The target is RutF, a gammaproteobacterial flavin reductase of the DIM6/NTAB family, possibly just one domain of it. The starting design is a 63-residue minibinder that lays two helices across a site made mostly of strands and loops.

Target sequence: MQQDSKECRYPETSGSTCTKTAEQDVGPATAHEQRQCRNALGRFTTGVCIVSAYDAVRGPIAMTINSFSSLSLDPCLIQWNIKKKSLCYSLFSQLHSYAISVLSEKQSDISSRYSKAGDHVMNPDDYSISATGLPYVKGCLVHFECRNWRLIDAGDHKIVVATVDKFSTGSEERPLVFFGGKYWPLHID

Starting binder: MKDLEDMTYDELLREFKRLSKELTRSMDSGDYEENERLYRQYRAVEKALHLAFLRSSESKKSN

A model of the two together, with the target as the first chain:
Amino acid sequence: MQQDSKECRYPETSGSTCTKTAEQDVGPATAHEQRQCRNALGRFTTGVCIVSAYDAVRGPIAMTINSFSSLSLDPCLIQWNIKKKSLCYSLFSQLHSYAISVLSEKQSDISSRYSKAGDHVMNPDDYSISATGLPYVKGCLVHFECRNWRLIDAGDHKIVVATVDKFSTGSEERPLVFFGGKYWPLHID
Amino acid sequence: MKDLEDMTYDELLREFKRLSKELTRSMDSGDYEENERLYRQYRAVEKALHLAFLRSSESKKSN
Repeated sequence: MQQDSKECRYPETSGSTCTKTAEQDVGPATAHEQRQCRNALGRFTTGVCIVSAYDAVRGPIAMTINSFSSLSLDPCLIQWNIKKKSLCYSLFSQLHSYAISVLSEKQSDISSRYSKAGDHVMNPDDYSISATGLPYVKGCLVHFECRNWRLIDAGDHKIVVATVDKFSTGSEERPLVFFGGKYWPLHID
Repeated sequence: MKDLEDMTYDELLREFKRLSKELTRSMDSGDYEENERLYRQYRAVEKALHLAFLRSSESKKSN
């Protein structure tokens, strides 16, 4: 893992120096602590997924997640997390039907496009429509057609538990990997 | 009967939001049979909204 930064990035000194407990939660120290925690959490490798659905006003919308996890086979459940203060929170928390697409190594641009702040409207070139009417990412490894089962409040996020009603395997490409805050291909010999 | 295709966009949007709230309530209460009925209605209204969106987009592109 490397940090490309203009500032000194020796965590043991910079992190400690930046946390000023005498000041309440008033500034950069809180953001700095969160960045340090995020960086540490980023050492846990994940895949990358796109959650996509129709918005009544915007049409197909999407957001990038790396929190997808399997949960149960009977019933078939998965989970993922949504940040309460994200642009899409109120929209996706109201939606009960969506697709989750697992991205291939060739789709880091799609991941970046829907991880940024913005309107999250899907580029027409990025998606196809499933037989049940849900947008999913073209060329993904697999997409899951999901229906909300339960939302669980968890700090600054909600855990979304959903049934998988249908899935469709697609590309046989290798997966997109997220590690150290960066995208990587999976090395397989 | 009054069909979804006879509803205005605003009527469809209100129904969609109503169904979304009812689905959340049935999910929280564990009334899974009602949740199933509501979900079918929700998906039907959602499809009607998608069609309305597509027609609006086609009109703008065709100039």

The binder's first helix runs past target Ala56, His96 and Asn148 to Arg150. Its second helix reaches from target Arg147, over Ser97 and Thr132, to the stretch from Tyr54 to Gly59. Every structure and binding outcome here is computed rather than measured. Each step makes substitutions in the working design, meaning the best binder so far, and is judged against it.

We begin with p.Phe53Tyr, where predicted affinity stays about level. In the second helix, the binder's phenylalanine rests against target Val57, Arg58 and Gly59. Tyrosine keeps to Arg58 and Gly59, and its hydroxyl finds no hydrogen-bond partner on the target. Phe53 stays.

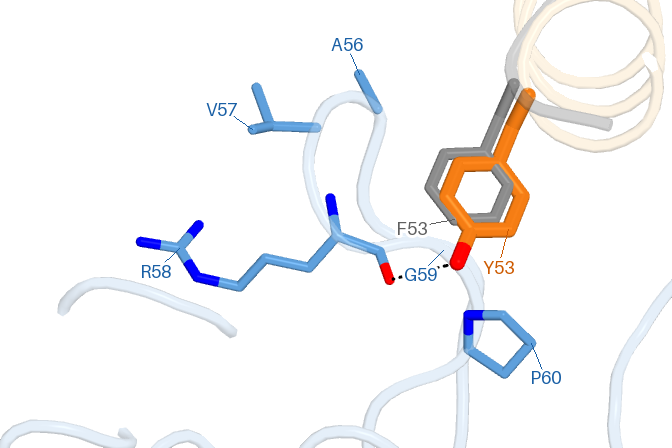
p.Phe53Tyr beside target Val57, Arg58 and Gly59, with the old side chain gray, the new one orange and target residues blue. In every panel, a dashed line is a polar contact in that particular model; the text counts only contacts that most of the models share.

Next, p.Met27Lys is expected to strengthen the complex. The methionine in the first helix lies against target Asn148, Trp149 and Arg150. Lysine still leans on Trp149 and hydrogen-bonds to the backbone of Asn148 and Trp149, plausibly because exposed carbonyls suit its amine. Other contacts shift too: binder Phe16 moves from target Leu95 to Ala56, and binder Ser20 gains a hydrogen bond to target His96 while binder Thr24 loses its own. Lys27 joins the working design.

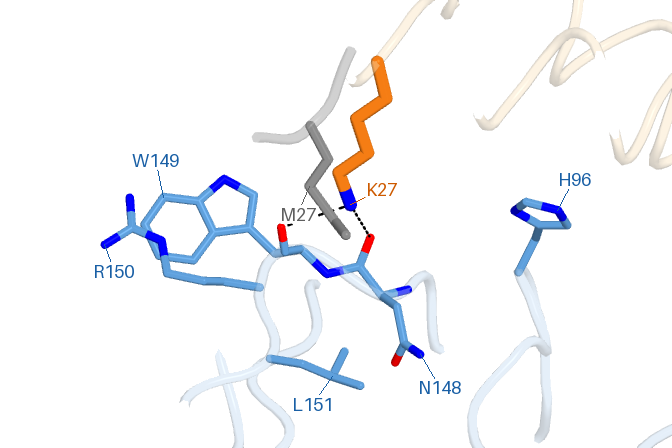
p.Met27Lys with target Asn148, Trp149 and Arg150.

The complex bearing p.Leu23Pro is likely much looser. The binder's leucine sits against target His96, whereas proline makes no lasting contact. Binder Ser20 and Lys27 also lose hydrogen bonds, despite a new salt bridge from binder Asp28 to target Arg150. Proline lacks a backbone NH and probably distorts the first helix, so Leu23 stays.

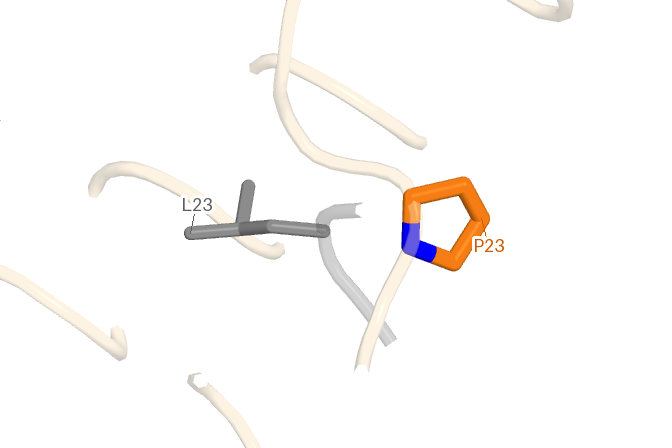
p.Leu23Pro, with the old binder laid onto the new pose and no target residue near enough to draw.

With p.Ser20Arg + p.Leu23Glu + p.Glu36Ser + p.Phe53Tyr, predicted affinity falls sharply. No reliable binding arrangement emerges. The set replaces the serine and leucine that hold target His96 and removes the glutamate paired with target Arg147. Tyr53 alone was tolerated, which points toward the other three without separating them. None is kept.

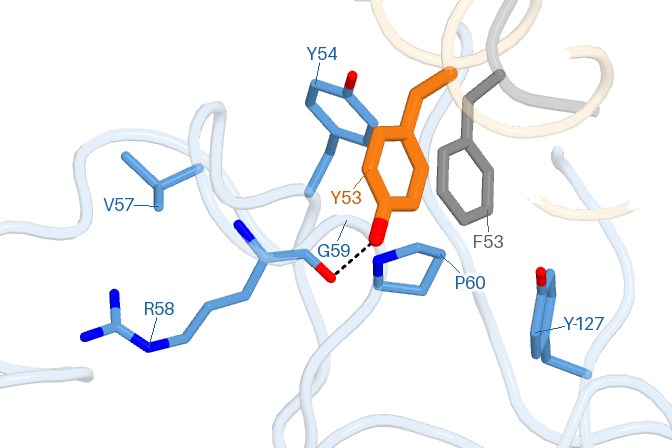
The p.Phe53Tyr part of this step, near target Tyr54, Gly59 and Pro60.

The substitution p.Ser57Arg is expected to strengthen the complex. Serine, late in the binder's second helix, has no stable contact with the target. Arginine reaches target Pro124 and hydrogen-bonds to Tyr127, so its length seems to extend the interface. Arg57 is carried forward.

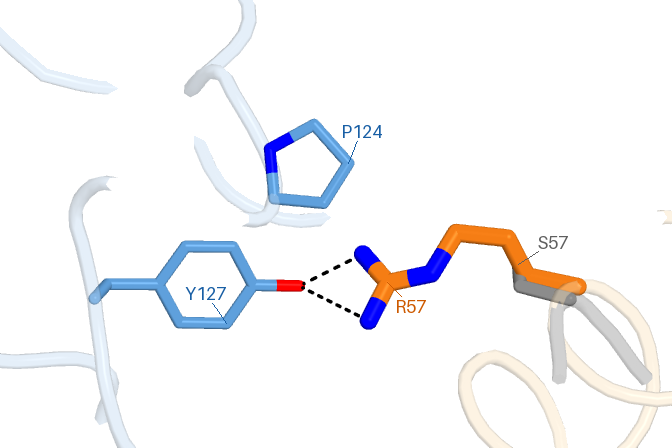
p.Ser57Arg with target Pro124 and Tyr127.

The complex with p.Tyr32Asp + p.Tyr42Phe + p.Leu49Ala + p.His50Leu is likely tighter. Binder position 32 stays off the interface, Phe42 keeps the tyrosine's contact with target His96, and Ala49 still touches target Tyr54, though without the earlier backbone hydrogen bond. Binder Leu50 fits against target Tyr54, Pro60 and Ile129, giving up the histidine's contacts with Gly133 and Pro135. Meanwhile, binder Tyr9 gains hydrogen bonds to target Tyr54 and the Ala56 backbone, and binder Leu13 meets Ala56. Leucine looks well suited to its nonpolar patch, but the gain belongs to the set, and all four are adopted.

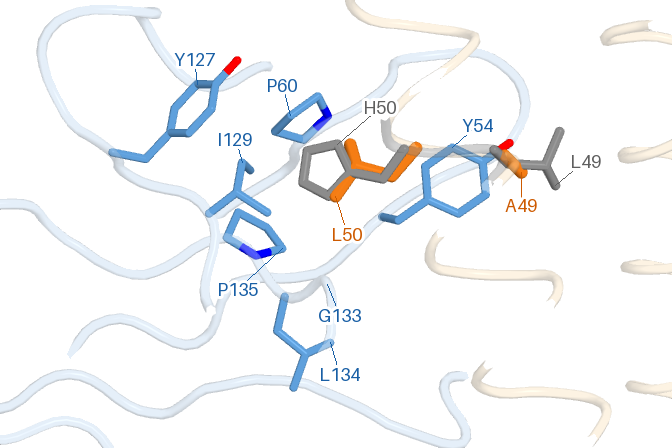
p.His50Leu and p.Leu49Ala with target Tyr54, Pro60 and Ile129.

For p.Glu46Val + p.Ala49Trp + p.Leu50Tyr + p.Phe53Ser, predicted affinity drops steeply. The model cannot place this binder with confidence. Valine cannot make the glutamate's hydrogen bond to target Ser97, tryptophan and tyrosine may crowd target Tyr54, and serine removes the ring covering target Arg58 to Pro60. Any of these could matter, and the set is dropped.

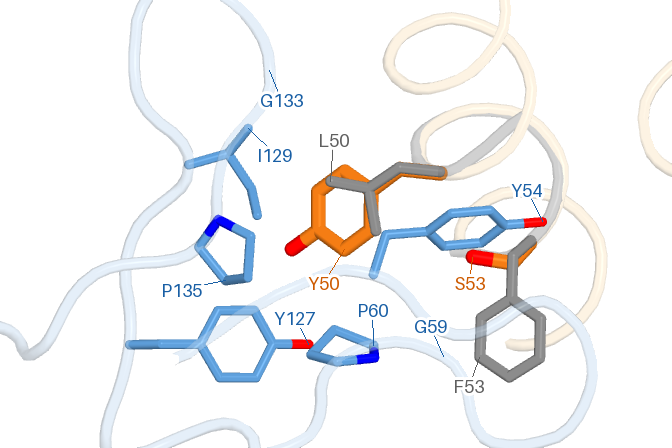
p.Leu50Tyr and p.Phe53Ser overlaid on the earlier pose, near target Tyr54, Pro60 and Ile129.

The substitution p.Gly30Glu is expected to leave the complex about as strong. Neither residue contacts the target steadily from this binder loop. Binder Lys27 and Asn35 lose their hydrogen bonds to the target, so those bonds may be less essential than they look. Gly30 stays.

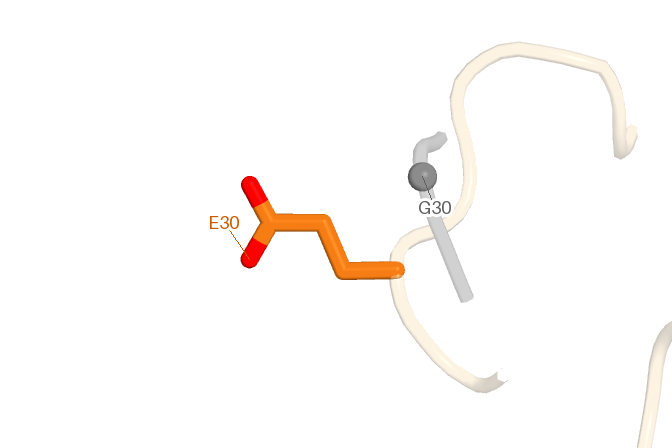
p.Gly30Glu, with no target residue within drawing range.

The complex carrying p.Tyr39Trp + p.Arg43Asp + p.Lys47Asn + p.Leu50Tyr is likely far looser. There is no trustworthy pose to inspect. In the working design, Tyr39 lies on target Ser97 and Arg147, while Arg43 and Lys47 hydrogen-bond to the target loop at Thr132 and Ala131. Shorter side chains may fail to reach that loop, and the larger rings at binder positions 39 and 50 may not fit. All four are discarded.

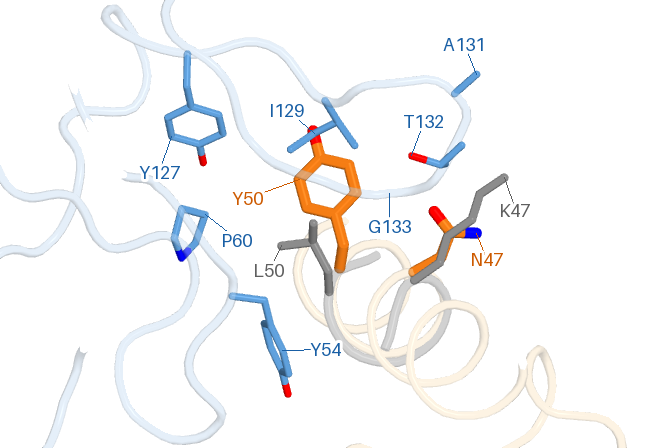
p.Leu50Tyr and p.Lys47Asn overlaid on the earlier pose, near target Tyr54, Ile129, Ala131 and Thr132.

With p.Glu46Asp alone, predicted affinity is greatly diminished. The binder's glutamate lies along target Tyr54 and hydrogen-bonds to Ser97, while the aspartate variant has no dependable pose. The charge is the same and only a methylene is missing, so reach probably matters, although aspartate's weaker helix preference could contribute. Glu46 stays.

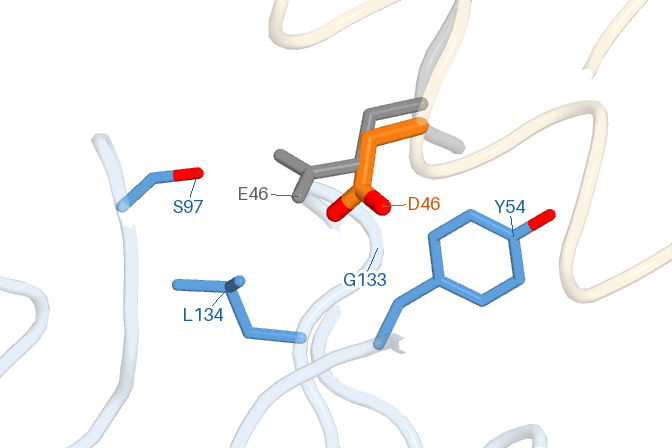
p.Glu46Asp overlaid on the earlier pose, with target Tyr54 and Ser97.

The set p.Leu13Met + p.Arg43His + p.Leu50Tyr + p.Phe53Glu is expected to weaken the complex severely. Its placement is uncertain. It alters the leucine on target Ala56, shortens the side chain reaching target Thr132, enlarges the one beside target Ile129 and swaps the ring on target Pro60 for a charge. Tyr50 recurs in sets that fare badly, but always with other changes, so it is only a suspect. Nothing is kept.

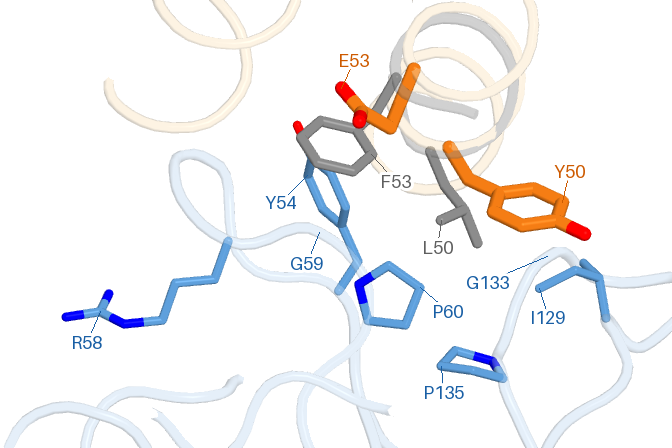
p.Leu50Tyr and p.Phe53Glu overlaid on the earlier pose, near target Tyr54, Gly59, Pro60 and Ile129.

The complex with p.Lys27Ser + p.Tyr39Gln + p.Arg43Leu + p.Phe53Leu is likely much looser. No convincing docked arrangement appears. The binder gives up the aromatic rings on target Arg147 and Pro60, along with the long donors reaching target Asn148, Trp149 and Thr132. Losing Arg43 is a plausible contributor, though it is never changed alone. The working design stands.

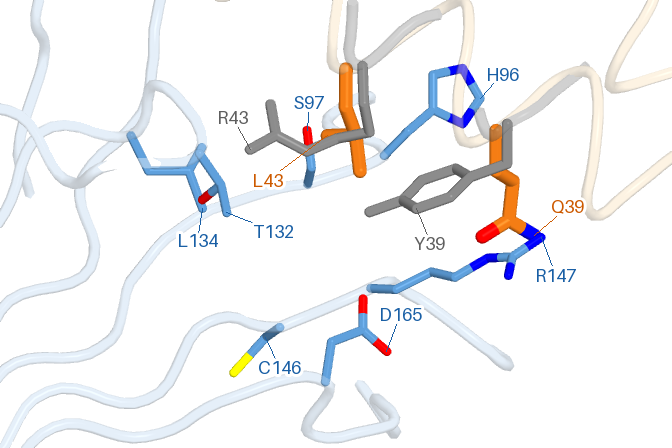
p.Tyr39Gln and p.Arg43Leu overlaid on the earlier pose, near target Ser97, Thr132, Leu134 and Arg147.

For p.Glu36Asp, predicted affinity is essentially retained. Either acid forms a salt bridge from the binder's second helix to target Arg147, and binder Tyr39 picks up contact with target His96. The flexible arginine can presumably accommodate a shorter partner, a tolerance not seen at binder position 46. Glu36 stays.

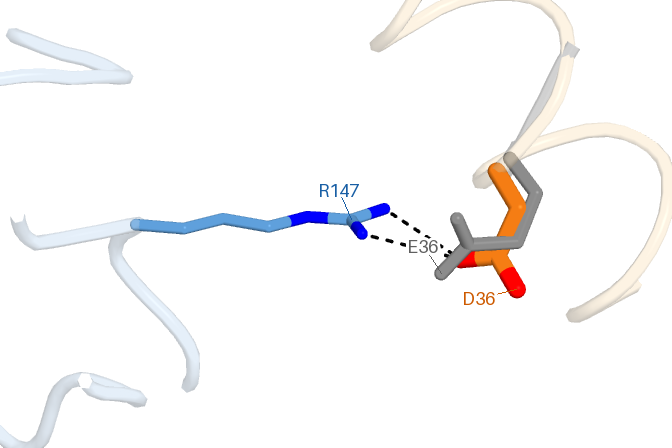
p.Glu36Asp with target Arg147.

The substitution p.Asn35His is expected to make little difference to the complex. The binder's asparagine hydrogen-bonds to target Arg147, and histidine has no persistent contact. That bond appears dispensable, perhaps because binder Glu36 and Tyr39 already engage the arginine. Asn35 stays.

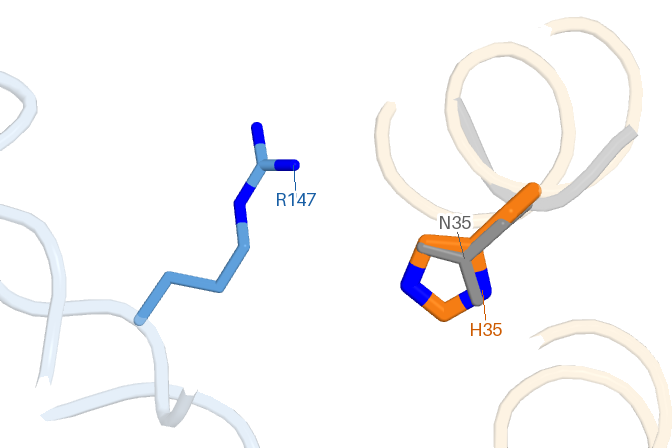
p.Asn35His with target Arg147.

The complex bearing p.Phe42Tyr is likely no different in strength. Both rings rest on target His96, and binder Tyr9 adds packing against target Tyr54. This reversion suggests that removing the hydroxyl contributed little to the earlier combined gain. Phe42 stays.

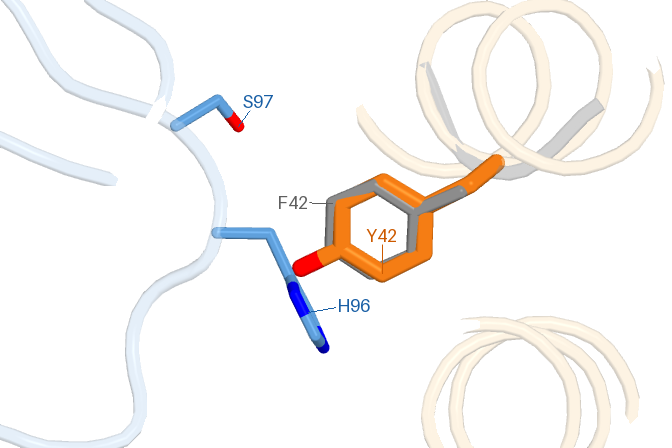
p.Phe42Tyr with target His96 and Ser97.

The best design overall carries p.Met27Lys + p.Tyr32Asp + p.Tyr42Phe + p.Leu49Ala + p.His50Leu + p.Ser57Arg. It is predicted to bind far better than the start, with a confidently modelled interface.

Final binder: MKDLEDMTYDELLREFKRLSKELTRSKDSGDDEENERLYRQFRAVEKAALLAFLRSRESKKSN

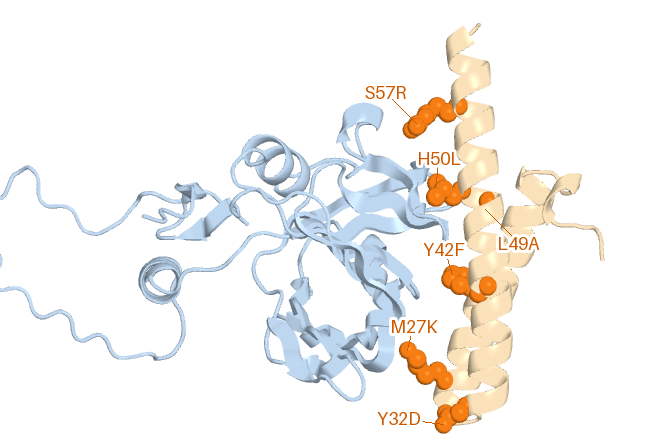
The final complex, with the target pale blue, the binder pale orange and side chains that differ from the start as orange spheres.

For this target, the predictions favor nonpolar packing around its Tyr54, Ala56, Pro60 and Ile129, supplied by binder Leu13, Phe16, Ala49, Leu50, Leu54 and an aromatic ring at 53. Target His96 is held by binder Ser20, Leu23 and either phenylalanine or tyrosine at 42. Target Arg147 pairs with either acid at binder position 36, with Tyr39 alongside.

The predictions also favor long polar side chains on the binder: Glu46 to target Ser97, Lys27 toward target Asn148 and Trp149, and Arg57 to target Tyr127, each supported by a single substitution. Binder Arg43 and Lys47 at the target's Ala131 and Thr132 look worth keeping, on less direct evidence. Avoid proline at binder position 23 and aspartate at 46, and be wary of tyrosine at 50 or of replacing several contacting residues at once.